The target is a nucleoid-associated protein from Micromonospora, one of the small bacterial proteins that associate with DNA; the chain shown may be only one domain of it. The binder is a nanobody of 126 residues. Every pose, contact and verdict below comes from structure prediction, and none has been measured in a laboratory. Residues are numbered sequentially along each chain.

Target sequence: MEPAIEDLLAQVHEQQQRIEEIQRSVATMELTGYAGNGDVTVKLKGDGRFTEVTIDPQVLRRYDADTLGQLVLEAVNDGLAKLAAANEARYAPLLGEAQQ
Starting nanobody sequence: QVQLVESGGGLVQPGGSLRLSCAASGSISSLENVGWYRQAPGKQRELVAHILGDVPPVYADSVKGRFTISRDNAKNTVYLQMNSLKPEDTAVYYCNERRIEFDPKLGRPVVVSDSWGQGTQVTVSS

A model of the two together, with the target as the first chain:
Amino acid sequence: MEPAIEDLLAQVHEQQQRIEEIQRSVATMELTGYAGNGDVTVKLKGDGRFTEVTIDPQVLRRYDADTLGQLVLEAVNDGLAKLAAANEARYAPLLGEAQQ
Amino acid sequence: QVQLVESGGGLVQPGGSLRLSCAASGSISSLENVGWYRQAPGKQRELVAHILGDVPPVYADSVKGRFTISRDNAKNTVYLQMNSLKPEDTAVYYCNERRIEFDPKLGRPVVVSDSWGQGTQVTVSS
């Protein structure tokens, strides 16, 4: 009984460490969302926090406020899609072991 | 719709090297979200390596340090360099391209495209 329980607890502990390593890796990851071939870009961290918006100065001369707003929204949504893809990829080894 | 064609598989001795290629064709797309998977007989398909835009690549523990995934945007091709091959690397290797886009009606990201190649056999014989 005791050796079998010790083996199970060690397996649970190892799995917890793997999950924690993935969570740290994802949380510190930096992702970039794009709109208009780079006319507007945004940066976000793996925890979902947006940290930067970059707008090409020539874009300000080329587009009105409504179009610029749509480009910013597109860049934000592109960033969120990349975050979803990054999470899927980082957890895939664990999900493959349990079944995908 | 994107079509994926794998190439570069074959028979190799243990310790040898192969480079797999996944070339995309069809409607214009950049290969932003591409994974290499493998399936050995009697086993489930497993992720081997994955590339997503600027994000550092992800590798299965069993191939870290031996395999390298890379992308050539000019050729619209993703590569898997496989070094120090072992018999346990024997499998059919598939490339996959997925597109995930934010759906404003659902308020969440959704998979809008999920394309697989036909696979290429890699055999490492002792």

In its modelled pose, the starting nanobody lies mainly against a target helix, using its second and third binding loops, CDR2 and CDR3. From CDR2, H50 rests on target A89, L52 on A85 and A86, and V58 on R90, while the backbone of P56 hydrogen-bonds to R90. V55 reaches a neighboring loop at M29. From CDR3, R98 pairs its positive charge with the negative charge of E88, I100 and P109 cover small alanines around A81 and A84, and F102 sits on N77 and L80. The site thus mixes a smooth alanine surface with charged residues at its edges.

The first variant carries D54G+R98T+F102Y and is predicted to be strongly deleterious. In the parent sequence, D54 in CDR2 has no steady partner, whereas R98 and F102 in CDR3 touch E88 and N77/L80. The model finds no dependable placement for the variant, so its new contacts cannot be read. Threonine cannot replace arginine's charge opposite E88, which may contribute, but the three replacements are not separated. The parent sequence stays unchanged.

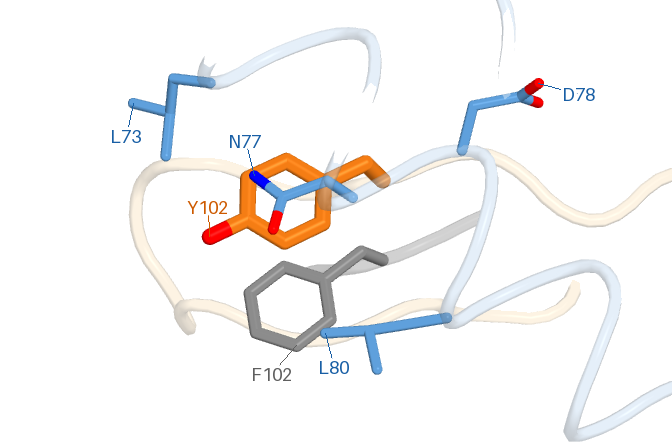
Close-up of F102Y, with the old side chain in gray, the new one in orange and target residues L73, N77, D78 and L80 in blue; the variant is laid onto the earlier design's pose. These views use one predicted model apiece and draw its polar contacts as dashes; the text goes by what most predictions agree on, which may be fewer bonds.

The next variant changes the same positions differently: D54Q+R98N+F102L. Its predicted effect is strongly negative, and the parent sequence is retained. Again no reliable pose emerges. Asparagine is polar but uncharged, so the salt bridge from position 98 to target E88 would be lost here too; how much the other two replacements matter remains unknown.

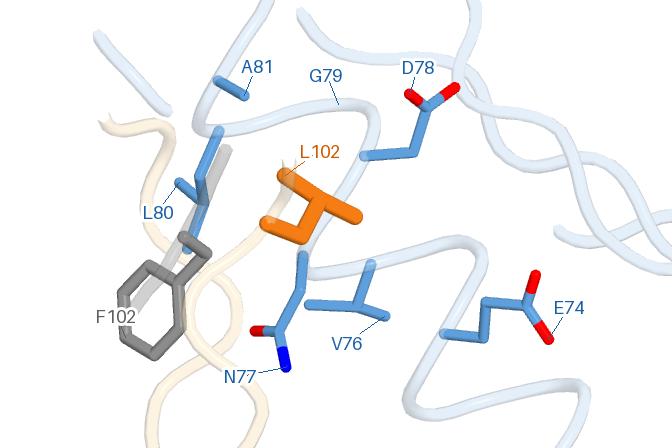
Close-up of F102L near target residues E74, V76, N77, D78, G79, L80 and A81, with the variant laid onto the earlier design's pose.

A variant with E32D in CDR1, V58Y in CDR2 and F102Y in CDR3 follows. Together, E32D+V58Y+F102Y are predicted to be beneficial, and all three are carried forward. E32 had only a marginal contact with target K82, and D32 has no steady one. Y58 still covers R90, now with a larger aromatic surface, while Y102 keeps N77 but loses L80. The nanobody also shifts: framework residue Y37 reaches P93 and hydrogen-bonds to the backbone of A89, and Q44 hydrogen-bonds to R18, at the cost of V55's contact with M29 and P56's backbone bond to R90. The broader framework contact may explain the gain, though no single replacement can be credited.

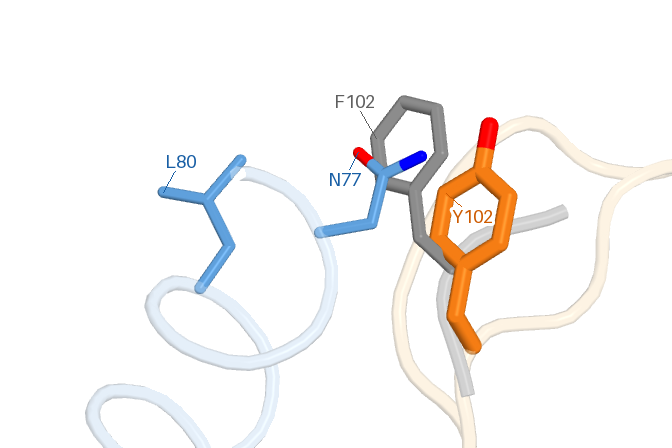
Close-up of F102Y beside target residues N77 and L80.

I100H, tested alone in CDR3, is predicted to be beneficial and joins the parent sequence. Isoleucine had lain across A81, A84, A85 and E88; histidine gives up that greasy contact for a hydrogen bond to E88. Q44 also gains a hydrogen bond to Q15, while R98, Y102 and P109 each lose a contact. A plausible reason is that a polar side chain suits the acidic E88 better than a purely hydrophobic one.

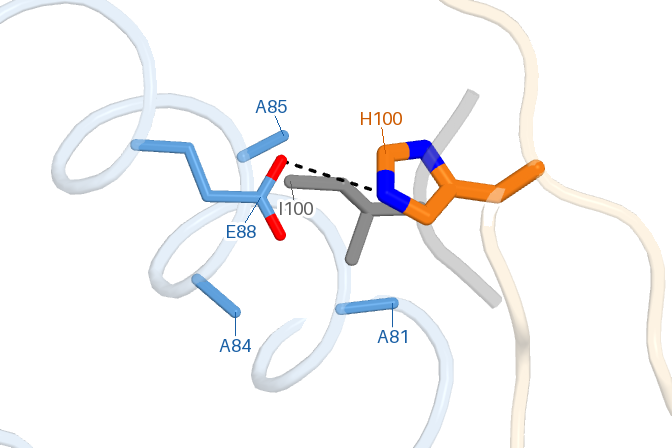
Close-up of I100H with target residues A81, A84, A85 and E88.

With R98Y, the arginine of CDR3 becomes an uncharged aromatic residue. This variant is predicted to be strongly deleterious, so R98 stays. In the current pose R98 only grazes E88, A89 and A92, yet without it the model no longer settles on a dependable arrangement. The loss of positive charge near E88 is a likely factor, even though the direct contact looks slight.

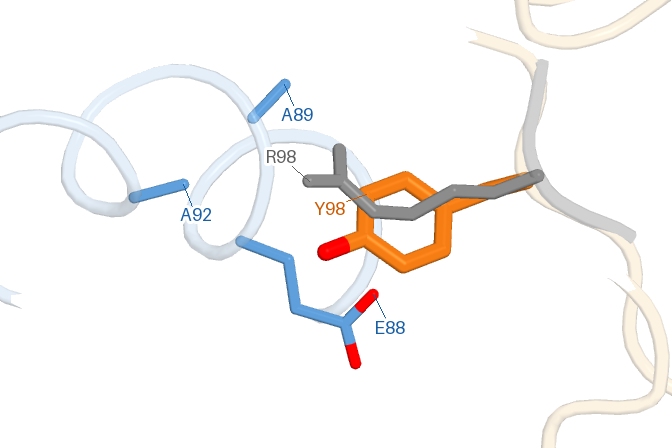
Close-up of R98Y near target residues E88, A89 and A92, with the variant laid onto the earlier design's pose.

V55L lengthens a hydrophobic side chain in CDR2, and its predicted effect is strongly negative; the parent sequence keeps V55. Leucine touches both M29 and L31, where valine touches L31 alone, and R98 regains its salt bridge with E88. But the pose shifts, and Y37 loses A89 and P93 while Q44 loses Q15. The bulkier side chain may disturb the fit of the framework edge.

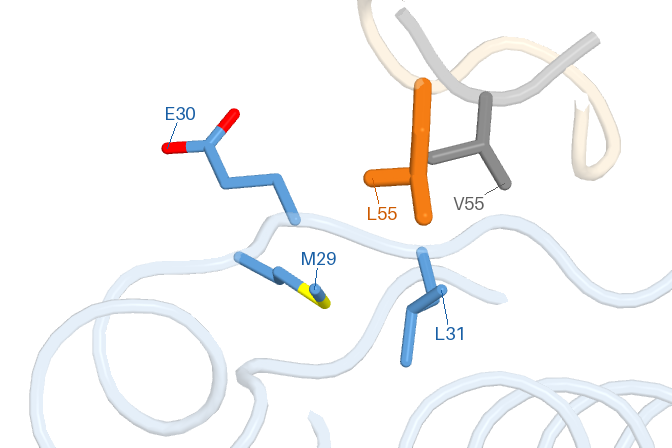
Close-up of V55L with target residues M29, E30 and L31.

D54A+Y58F+R98W is predicted to be strongly deleterious, and none of the three is kept. By now D54 has a real role in the parent sequence: it hydrogen-bonds to and packs against Y34, and forms a salt bridge with K82. Y58 covers S25 and R90. No trustworthy pose is found for the variant. Alanine and tryptophan both remove charge from the interface, a reasonable suspicion that this combination cannot settle.

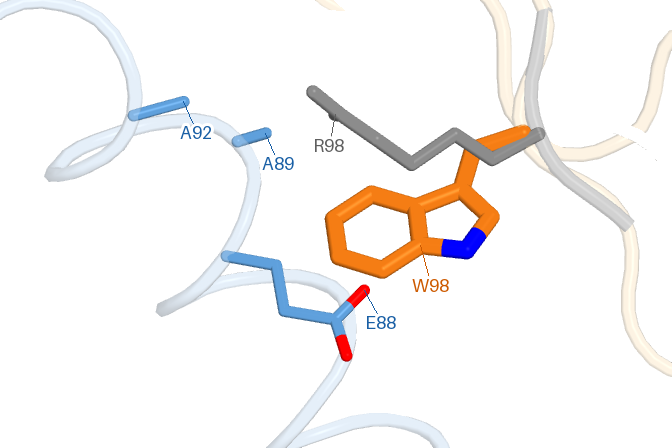
Close-up of R98W near target residues E88, A89 and A92, with the variant laid onto the earlier design's pose.

V111K places a lysine late in CDR3. The replacement is predicted to be beneficial and is carried forward. V111 had merely brushed E88; K111 forms a salt bridge with it, and R98 makes firmer contact with the same residue. The added positive charge probably suits E88, and may also offset the binder's own D114, which now lies close to this like-charged residue.

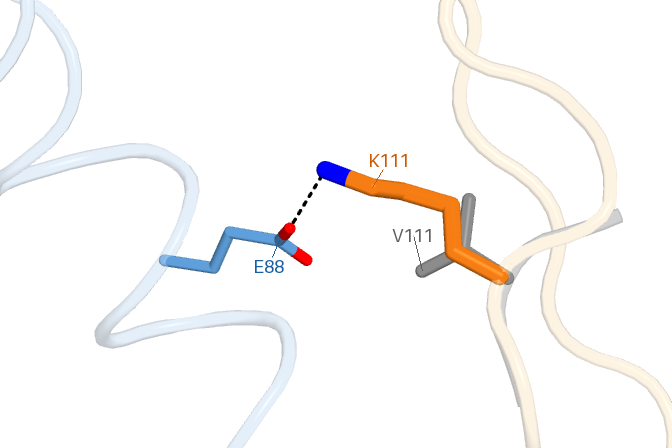
Close-up of V111K facing target residue E88.

V55L is now repeated with K111 present. It is again predicted to be deleterious, though less severely, and V55 remains. Both valine and leucine rest on L31, and no other contact changes, so the contacts do not explain the loss; a slightly poorer fit of the larger side chain is possible.

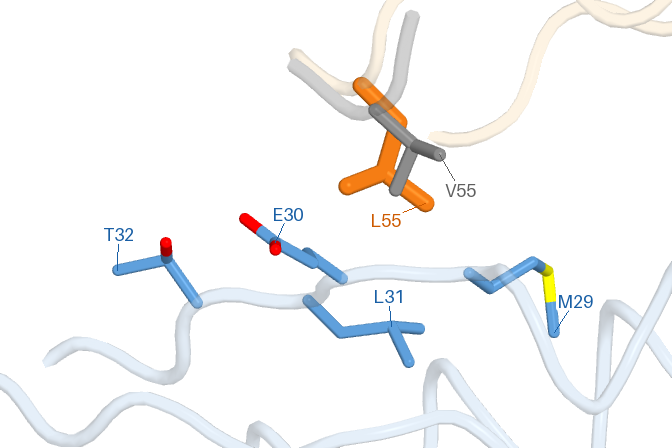
Close-up of V55L with target residues M29, E30, L31 and T32.

Next comes H50I+D54E+H100K, which is predicted to be strongly deleterious; the parent sequence is unchanged. H50 sits on A89, D54 engages Y34 and K82, and H100 is only marginally near E88. No dependable pose is obtained. D54E keeps the negative charge but lengthens the side chain, so charge alone may not be enough at that position, although the other two replacements could equally be responsible.

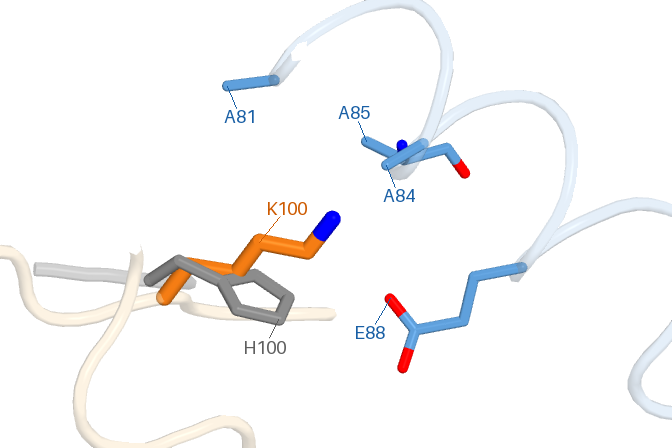
Close-up of H100K near target residues A81, A84, A85 and E88, with the variant laid onto the earlier design's pose.

H50M isolates the first of those positions, and its predicted effect is strongly negative, so H50 stays. Methionine actually touches more, reaching A86 as well as A89, and Y37, R98 and H100 gain alanine contacts. However, neighboring L52 loses K82, A85 and A86. The long, flexible methionine may crowd L52 off its surface.

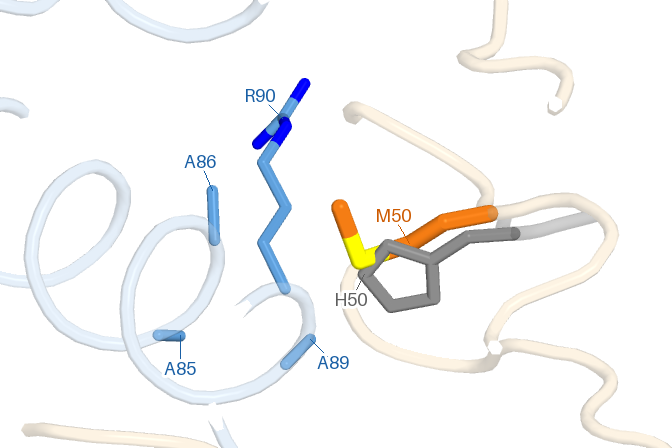
Close-up of H50M with target residues A85, A86, A89 and R90.

R98G strips position 98 of its side chain and is predicted to be strongly deleterious; arginine is retained. Contact with E88 disappears and the pose shifts. V55 gains M29 and H100 gains A81 and A84, but Y37 loses its bond to the A89 backbone and Q44 loses those to Q15 and R18. Losing arginine's charge and bulk together probably weakens the hold on E88.

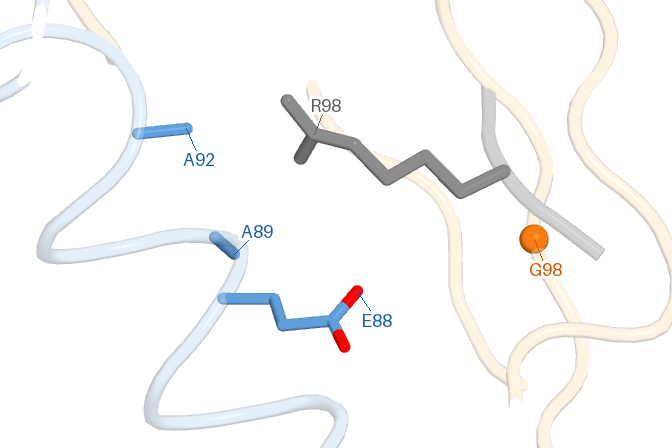
Close-up of R98G near target residues E88, A89 and A92.

R98Y returns, this time alongside K111, and is once more predicted to be strongly deleterious. The parent sequence keeps R98. No reliable pose results, which suggests that the lysine at 111 does not make up for the arginine's missing charge.

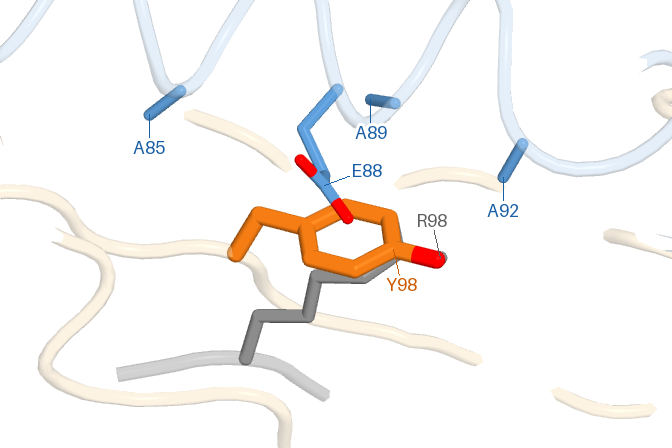
Close-up of R98Y with target residues A85, E88, A89 and A92.

D54P tests position 54 alone. It is predicted to be strongly deleterious, and D54 is kept. Proline has no charge to pair with K82 and cannot reproduce the side-chain hydrogen bond to Y34; the model finds no dependable pose.

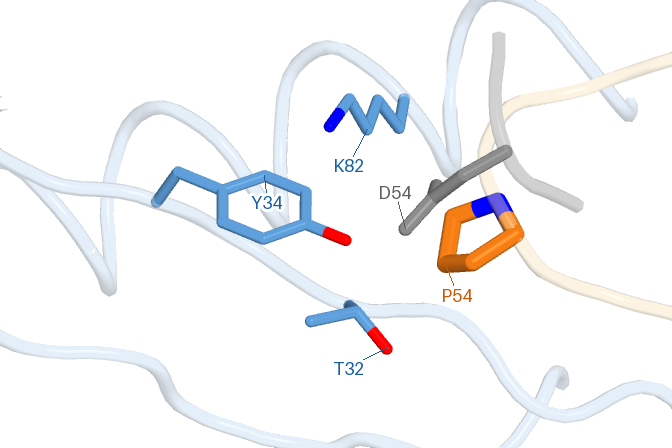
Close-up of D54P with target residues T32, Y34 and K82.

Y58H replaces one aromatic residue with a smaller one, and the predicted effect is strongly negative, leaving Y58 in place. Histidine still covers R90 and even hydrogen-bonds to it; the only listed loss is Q44's bond to Q15. These contacts do not account for so large a drop, though the smaller ring may cover R90 less well.

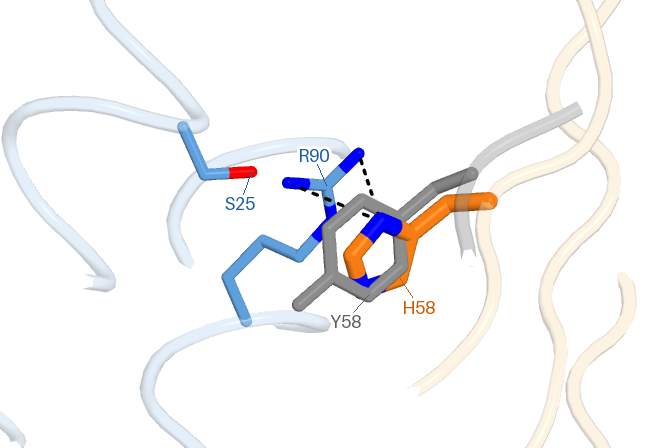
Close-up of Y58H with target residues S25 and R90.

D54N+P56V+R98E is predicted to be strongly deleterious, and the parent sequence stands. The nanobody adopts a different pose, in which N54 has no steady partner, V56 touches Q70 and L71, and E98 forms a salt bridge with R62. A glutamate at 98 would face E88 with like charge in the old pose, which may help drive the move, but the three effects cannot be separated.

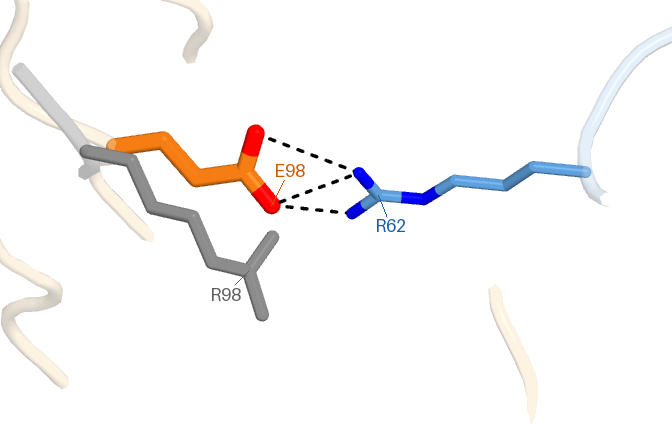
Close-up of R98E near target residue R62, with the old binder laid onto the new pose.

D54R reverses the charge at position 54 and is predicted to be strongly deleterious, so D54 is retained. Arginine still rests on Y34, but the salt bridge with K82 is gone and the pose shifts. Two positive side chains near each other would be expected to repel.

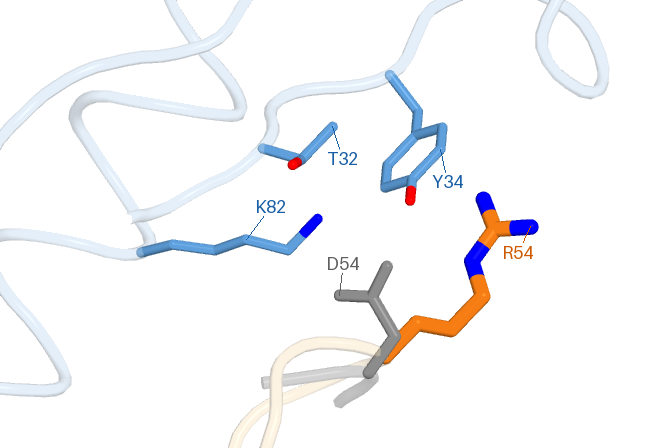
Close-up of D54R with target residues T32, Y34 and K82.

The best design overall is therefore the starting nanobody with E32D+V58Y+F102Y, I100H and V111K. It is predicted to be far better than the start, and its modelled interface carries moderate confidence.

Final nanobody sequence: QVQLVESGGGLVQPGGSLRLSCAASGSISSLDNVGWYRQAPGKQRELVAHILGDVPPYYADSVKGRFTISRDNAKNTVYLQMNSLKPEDTAVYYCNERRHEYDPKLGRPVKVSDSWGQGTQVTVSS

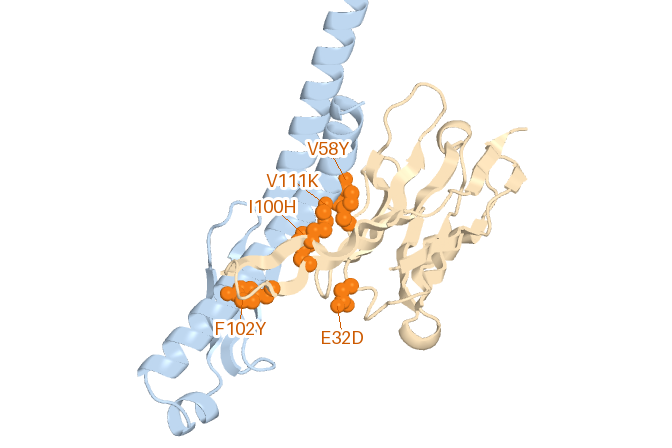
The whole final complex, with the target in pale blue, the binder in pale orange and the side chains that differ from the start shown as orange spheres.

For this target, the predictions favor a binder that matches charge at two points and fits closely between them. Near E88 they favor positive charge: arginine at 98, where tyrosine and glycine each fail alone, and lysine at 111. Histidine is favored over isoleucine at 100, though its contact with E88 is slight in the end. Toward K82 and Y34 they favor aspartate at 54; proline and arginine each fail there alone, while glutamate was tested only in company. Between these points, compact side chains seem to suit the surface: valine at 55 over leucine, and histidine at 50 over methionine, beside L52 on the alanines. At 58, tyrosine over R90 is favored over histidine, but its advantage over valine was seen only alongside other replacements, as were the effects of D32 and Y102. Framework residues Y37 and Q44 were never varied, yet their contacts with A89, P93, Q15, R18 and E97 suggest leaving them alone. What the predictions advise against is removing or reversing the charge at 54 or 98, adding bulk at 50 or 55, and judging a replacement by its own contacts alone, since several that keep or gain contacts still fare badly.